# Recognition of a GNAT family N-acetyltransferase by a minibinder

The target was a GNAT family N-acetyltransferase from Gammaproteobacteria.

Target sequence: MKPYACVGNMRLERLRGWTHLQLARSVGDITLNQHSFEIEEATSQTLTEFTALHAGAFHISPEHRQLSQASFAGLMSDERLKIYVLKAEGLVVAGALVYLASNGVAYLGTAATQKNARGLGYHRALISHRIQQAKKHGSFVIAATALPGSQSRRNLQRTGLVPCHTQALYRLADNGSMHLQERQLLAQSGQAD

Starting binder: MEELVGVDFFTPEQFNALSEKQKELIKEIAKAQYKIKGLEVTPEVYKTNDGELYVIIYTLKRI

Co-folded model of the target and the binder:
Amino acid sequence: MKPYACVGNMRLERLRGWTHLQLARSVGDITLNQHSFEIEEATSQTLTEFTALHAGAFHISPEHRQLSQASFAGLMSDERLKIYVLKAEGLVVAGALVYLASNGVAYLGTAATQKNARGLGYHRALISHRIQQAKKHGSFVIAATALPGSQSRRNLQRTGLVPCHTQALYRLADNGSMHLQERQLLAQSGQAD
Amino acid sequence: MEELVGVDFFTPEQFNALSEKQKELIKEIAKAQYKIKGLEVTPEVYKTNDGELYVIIYTLKRI
């Protein structure tokens, strides 16, 4: 396995462990299943609950959790970003983000499910709900990224998304790269199982 | 100083099977993906020097 690639005068060095599949599908080609779960758009209170759940799912260190909270709060200022939470017995047990881009792309962003609540269909319901909202807002394509071996990838494909190509983070060898920025991008990627 | 970039990569068979509209859609999807992370991206398409891959390199800029 080659540790780098060359393009013109640039050298790209692959960063270990960060290869993902990009999946996509035309909105019109997806058939959505019904669910009876309580899913709602995040409020200030439920966003706080979701941010904590996300930090646990992505193993965000305690010292960075306040920054993660601020990051999610800042994202909510963009009206095209929607965060949905799923409640069971009055508690937020899962949540997920979608970006309804003005170009007609609906990008399924980060998702997290409480560790002890996995396997109950919550992630699939949040995928379906976000696609339903994308249809309502006039999106024409749904897209997401996932690790190839993940439950997130399986759930996305079961919903109808199709793997298209691979993506990863690299650094340019004749320029410095910021290792810290690399970790920040990884912490925000994908959907947690 | 090292510069961090996002990369979409394809075999030549995969890339050459894409229409120009599909190539543009892939770039637009990536723009939406990175926007969630607070990043604006500029896509550029390259073929690797050894000819084994096509890549789209996304230069990352914080918004």

All structures and effects described here were predicted by computer rather than measured, and real binding may differ.

## The first strand and its surroundings

The first mutation, F10Y, added a hydroxyl to Phe10, which lay in the binder's first strand against the target's His165. Its predicted effect on binding was strongly detrimental. Tyr10 gained a hydrogen bond to His165, but the binder's Ile26 lost touch with that histidine, and its Leu25 with target Val141. The hydroxyl may have cost more in nearby packing than its bond repaid.

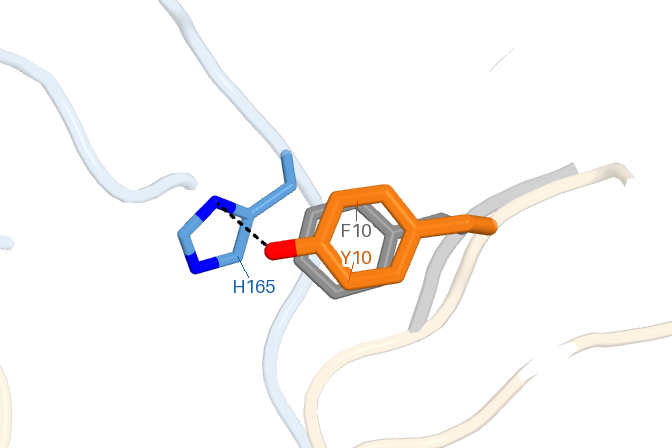
F10Y beside target His165, with the old side chain in gray, the new one in orange and target residues in blue. Here and below, any dashes link polar atoms that lie close in one sampled model; a bond that most other predictions lack is treated as absent in the text.

E3N altered a binder loop residue that leaned on target Leu172 and shared a backbone hydrogen bond with it. This yielded a tighter predicted binder, which became the current lead. Asn3 kept the backbone bond, while the binder's Glu2 no longer sat near target Glu13 and its Glu52 paired with target Lys2. Relief of charge repulsion may have helped.

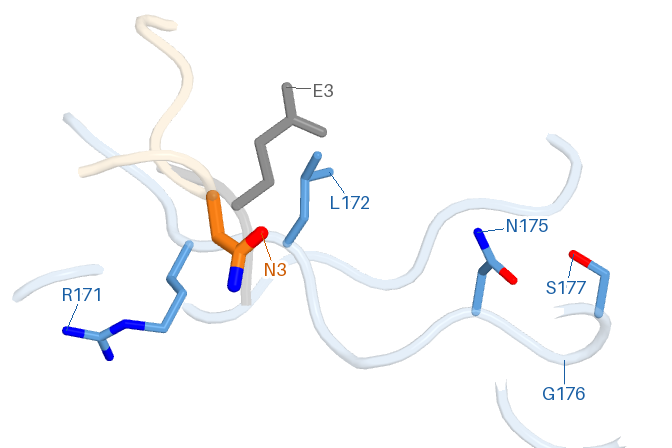
E3N near target Arg171, Leu172 and Asn175.

L25Q placed an amide in the binder's second helix, where Leu25 now touched target Phe140. The mutant was predicted to perform like the current lead and was not kept. Gln25 rested against target Val141 instead, suggesting that this spot tolerated polarity.

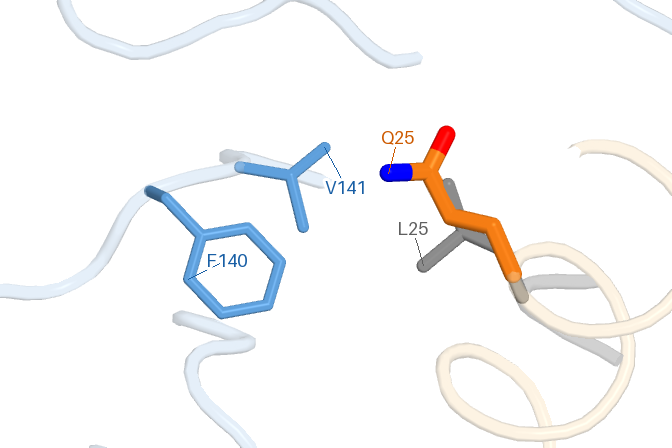
L25Q with target Phe140 and Val141.

V5I enlarged the binder's Val5, which met target Tyr170 through both packing and a backbone hydrogen bond. With this mutation, engagement was expected to be impaired, and valine stayed. Ile5 held the bond but lost the packing, and binder Tyr46 parted from target Met10. The larger branched side chain perhaps fitted poorly.

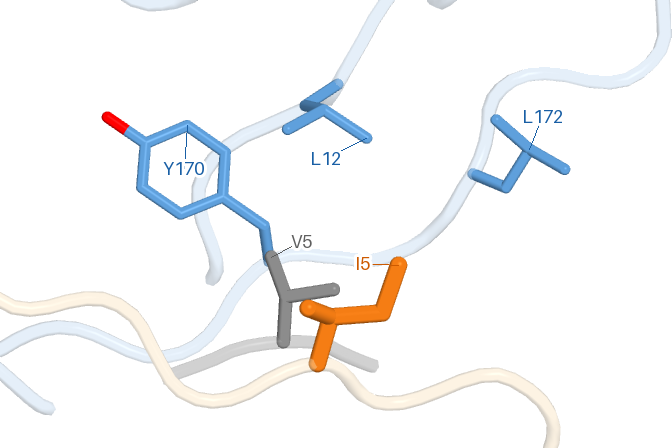
V5I among target Leu12, Tyr170 and Leu172.

V7A trimmed the binder's Val7, which bonded to the backbone of target Ala168 and touched Tyr170. Predicted binding was unchanged, as was the current lead. Ala7 preserved both interactions, so a methyl group apparently sufficed.

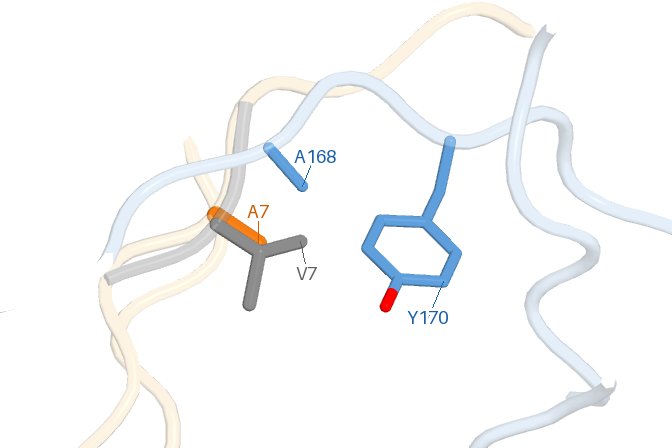
V7A beside target Ala168 and Tyr170.

F9W expanded the ring of binder Phe9, which contacted target Met1, Thr166, Gln167, Ala168 and Tyr170. The computed verdict was neutral, and the mutation was set aside. Trp9 retained only Met1 and Thr166, including a backbone bond to the latter. That bond probably mattered more than the ring's wider reach.

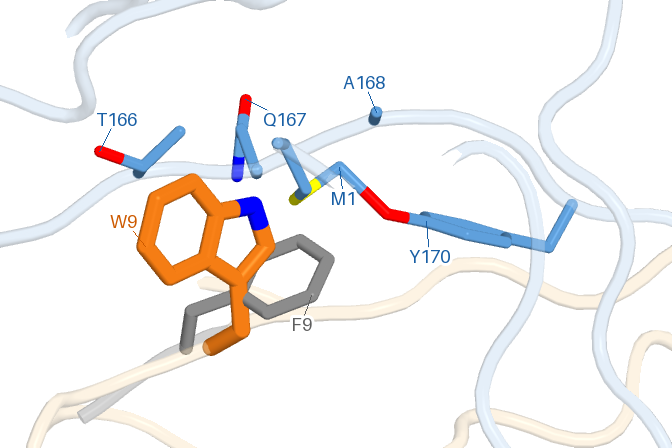
F9W with target Met1, Thr166, Gln167, Ala168 and Tyr170.

## The loop beside the target's N-terminus

N49L replaced a binder loop asparagine that touched target Cys6 and Val7 and hydrogen-bonded to the backbones of Cys6 and Gly8. The predicted effect was neutral, and Asn49 stayed. Leucine kept only the packing and backbone bond with Cys6, implying that the other contacts were dispensable.

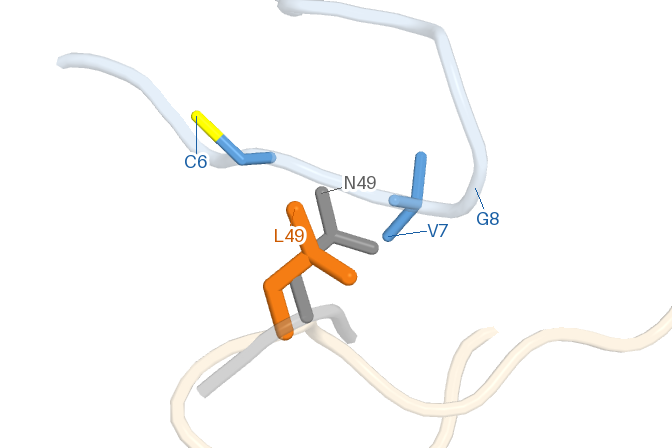
N49L alongside target Cys6, Val7 and Gly8.

D50E lengthened the binder's Asp50, which formed a salt bridge with target Lys2. It gave a predicted binder equivalent to the current lead and was not adopted. Glu50 found no lasting partner, and binder Glu52 also let go of Lys2. These bridges seemed to contribute little, as is common where water competes for charged groups.

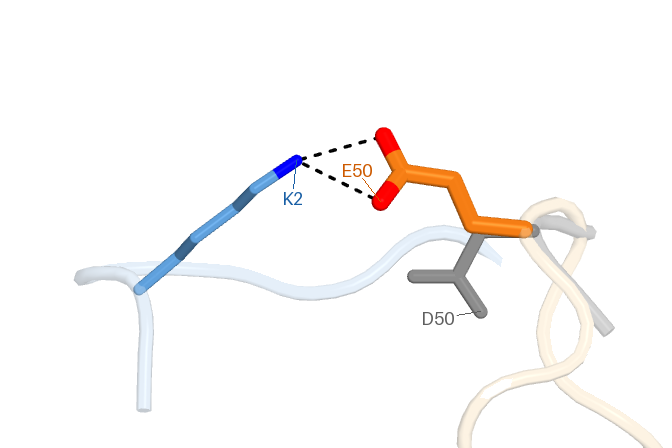
D50E near target Lys2.

## Where strand and helix meet the target

D8E extended Asp8, in the binder's first strand, which lay against target His165 and hydrogen-bonded to it and to Gln167. The mutant underperformed the current lead in the prediction and was dropped. Glu8 made the same bonds and added packing against Gln167, but target Tyr107 lost its contact with binder Ile29 and its hydrogen bond to binder Gln33. The extra methylene may have disturbed the seating of the helix.

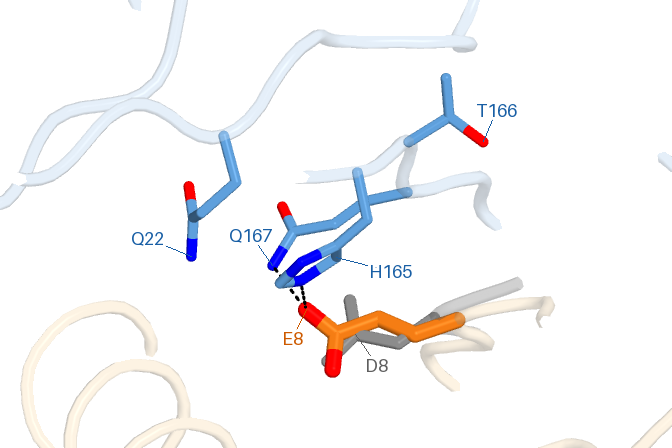
D8E with target Gln22, His165, Thr166 and Gln167.

E28N substituted a shorter, neutral residue for Glu28 of the second helix, which hydrogen-bonded to target Asn103. Engagement was expected to be enhanced, and this mutant became the current lead. Asn28 nestled against Asn103 and bonded to it through the backbone, while binder Leu25 regained target Val141 and binder Ile29 reached target Gln22. The smaller side chain plausibly let the helix settle more snugly.

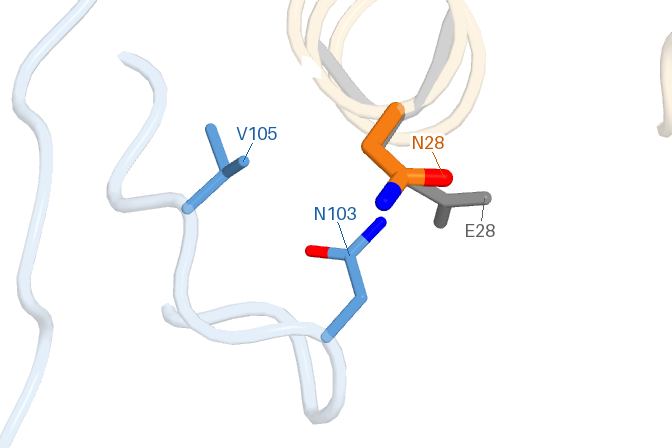
E28N beside target Asn103 and Val105.

## The second strand

Y46H put a smaller ring at Tyr46 of the binder's second strand, which touched target Val7. Predicted binding stayed level, and tyrosine was retained. His46 still reached Val7, so either ring appeared adequate.

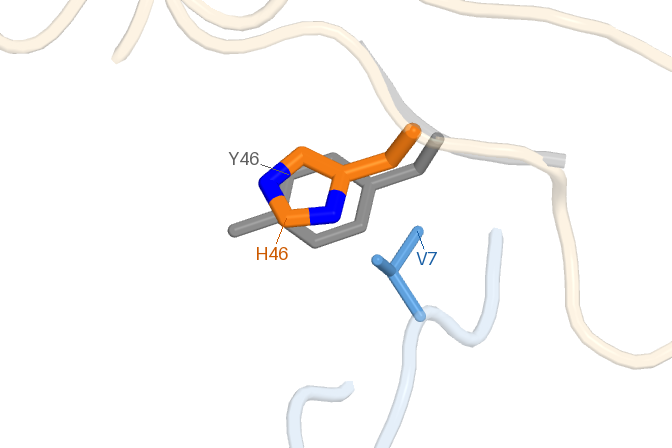
Y46H against target Val7.

## The helix face and the paired strand

A32K introduced a long, charged side chain at binder Ala32, in the second helix against target Tyr99 and Val105. The computed verdict was strongly unfavorable, and the mutation was discarded. The mutant could not be placed reliably on the target, leaving its contacts unknown. Lysine probably lacked room where a methyl group had fitted.

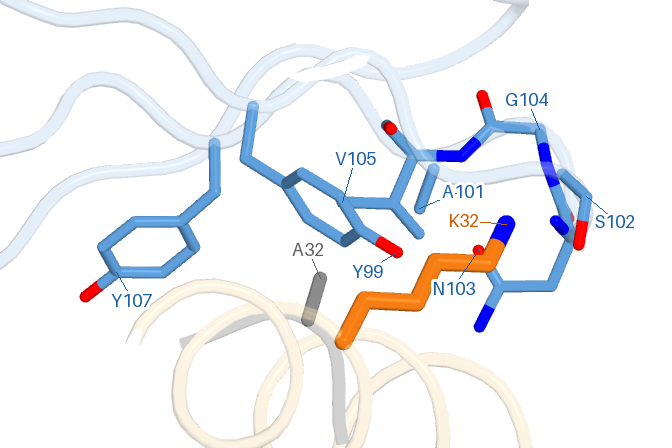
A32K laid onto the earlier design's pose, near target Tyr99, Ala101, Val105 and Tyr107.

F10M exchanged the binder's ring against target His165 for a flexible thioether chain. Its predicted effect was neutral, and Phe10 stayed. The methionine still touched His165, although binder Phe9 slipped off target Tyr170. Together with F10Y, this suggested that the site did not need aromaticity but disfavored added length or polarity at the ring's tip.

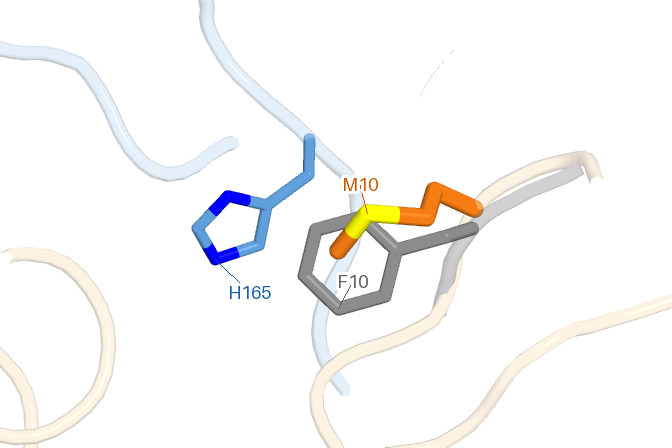
F10M beside target His165.

N3S/L4Q/Q33A combined mutations in the binder's opening loop, first strand and second helix. Asn3 had touched and bonded to target Leu172, Leu4 had touched Leu15, and Gln33 had hydrogen-bonded to Gln22, Tyr107 and Gln167. The combination yielded a looser predicted binder and was not kept. The pose shifted, with Ser3 reaching target Asp174 and Asn175 and Gln4 reaching Gln181. Ala33 still touched Tyr107 but made no hydrogen bonds, and binder Ala32 left target Tyr99. Losing the glutamine's polar network was a plausible cause, though no mutation was tested alone.

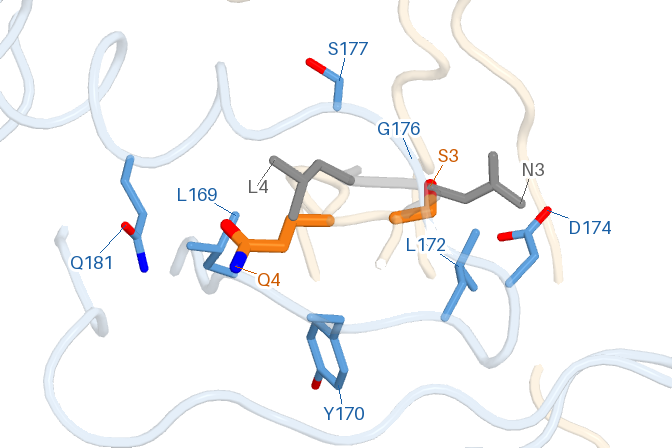
N3S and L4Q near target Leu169, Tyr170, Leu172, Asp174 and Gln181.

A32L offered a larger nonpolar group in place of the binder methyl facing target Tyr99 and Val105. The mutant was predicted to fall far behind the current lead, and alanine stayed. As with lysine, no dependable arrangement of the complex emerged. Since charged and hydrophobic replacements fared alike, size was the likely obstacle.

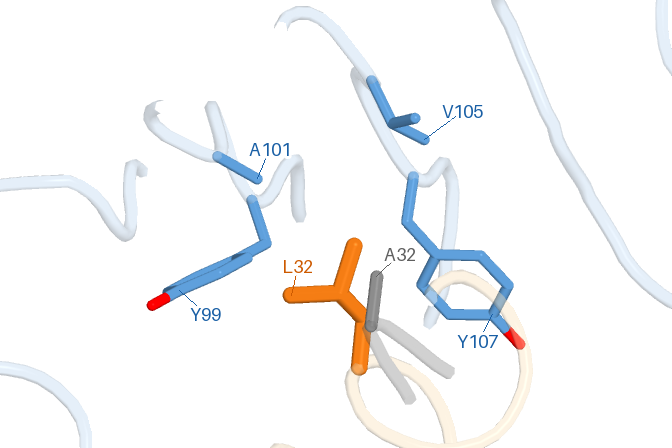
A32L among target Tyr99, Ala101, Val105 and Tyr107.

V5K/G6A/F9L remodelled the binder's first strand. Val5 had rested on target Tyr170, Gly6 had grazed Ala168 and Leu169, and Phe9 had spanned Thr166, Gln167, Ala168 and Tyr170. Engagement was expected to be enhanced, and this mutant became the current lead. Lys5 and Leu9 kept the backbone bonds to Tyr170 and Thr166 but gave up packing against Tyr170, while Ala6 made only glancing contacts.

Along the binder's helix, Gln33 traded its hydrogen bond to target Tyr107 for one to Thr145, Tyr34 bonded to Gln167, and Ile36 reached Leu81. Alanine favors strands more than glycine does, and the helix may have sat better, but no single mutation could be credited. The result also showed that losing Tyr170 packing or the Tyr107 bond, as in V5I and D8E respectively, need not lower predicted binding.

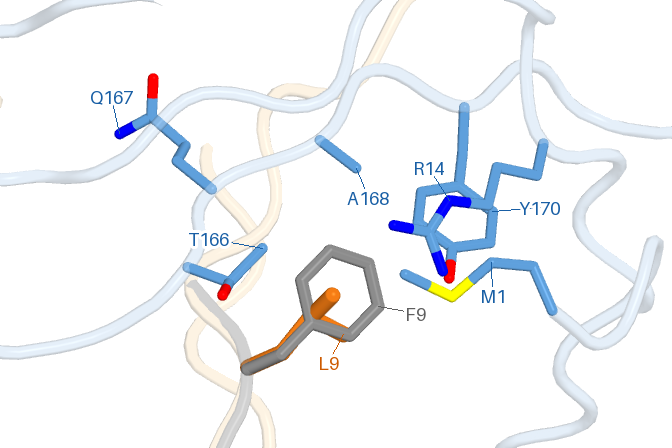
F9L with target Thr166, Gln167, Ala168 and Tyr170.

## The third strand

R62E reversed the charge of Arg62, in the binder's third strand, which had no persistent target contact. Predicted binding was unchanged, and arginine was retained. Glu62 gained a hydrogen bond to target Gln181, apparently too peripheral to matter.

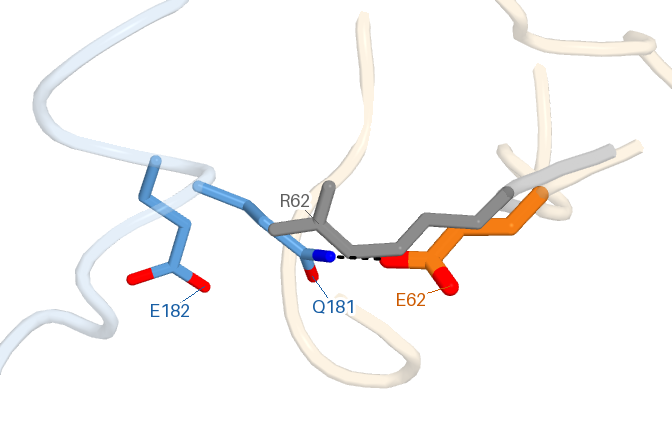
R62E near target Gln181 and Glu182.

## What the target favors in a binder

The best design carried E3N/V5K/G6A/F9L/E28N. It was predicted to bind far better than the starting binder, and its interface was modelled with confidence.

Final binder: MENLKAVDLFTPEQFNALSEKQKELIKNIAKAQYKIKGLEVTPEVYKTNDGELYVIIYTLKRI

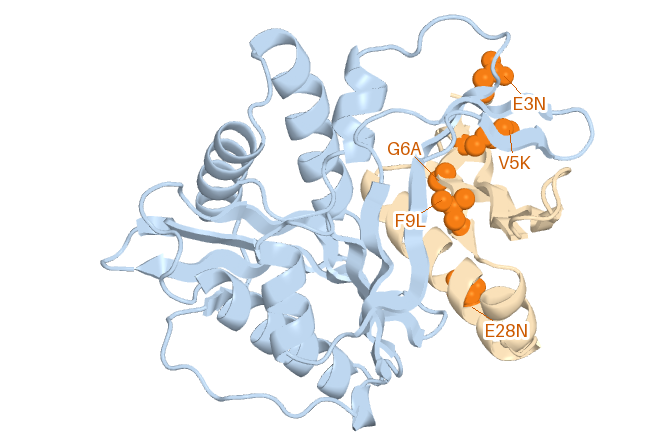
The final complex, with the target in pale blue, the binder in pale orange and side chains that differ from the start as orange spheres.

The predictions favored a binder whose residues 3, 5, 7 and 9 paired through the backbone with target Leu172, Tyr170, Ala168 and Thr166. Side chains there had some freedom: neutral asparagine was preferred to glutamate at 3, valine or alanine served at 7, and tryptophan was tolerated at 9. Lys5, Ala6 and Leu9 were favored as a set. Around target His165, the preference was for a short aspartate at binder position 8 and a nonpolar phenylalanine or methionine at 10.

On the second helix, the predictions favored asparagine at 28 beside target Asn103 and, above all, a small alanine at 32 against Tyr99 and Val105. Gln33 supplied hydrogen bonds and seemed worth keeping. Ile29 and Ile36 provided hydrophobic packing, though neither was varied. Binder positions 25, 46, 49, 50 and 62 each accepted the replacement tried.

The predictions argued most strongly against bulk at 32 and tyrosine at 10, and also against isoleucine at 5 and glutamate at 8. Each enlarged a side chain already touching the target, and an added hydrogen bond or contact was no guarantee of better predicted binding.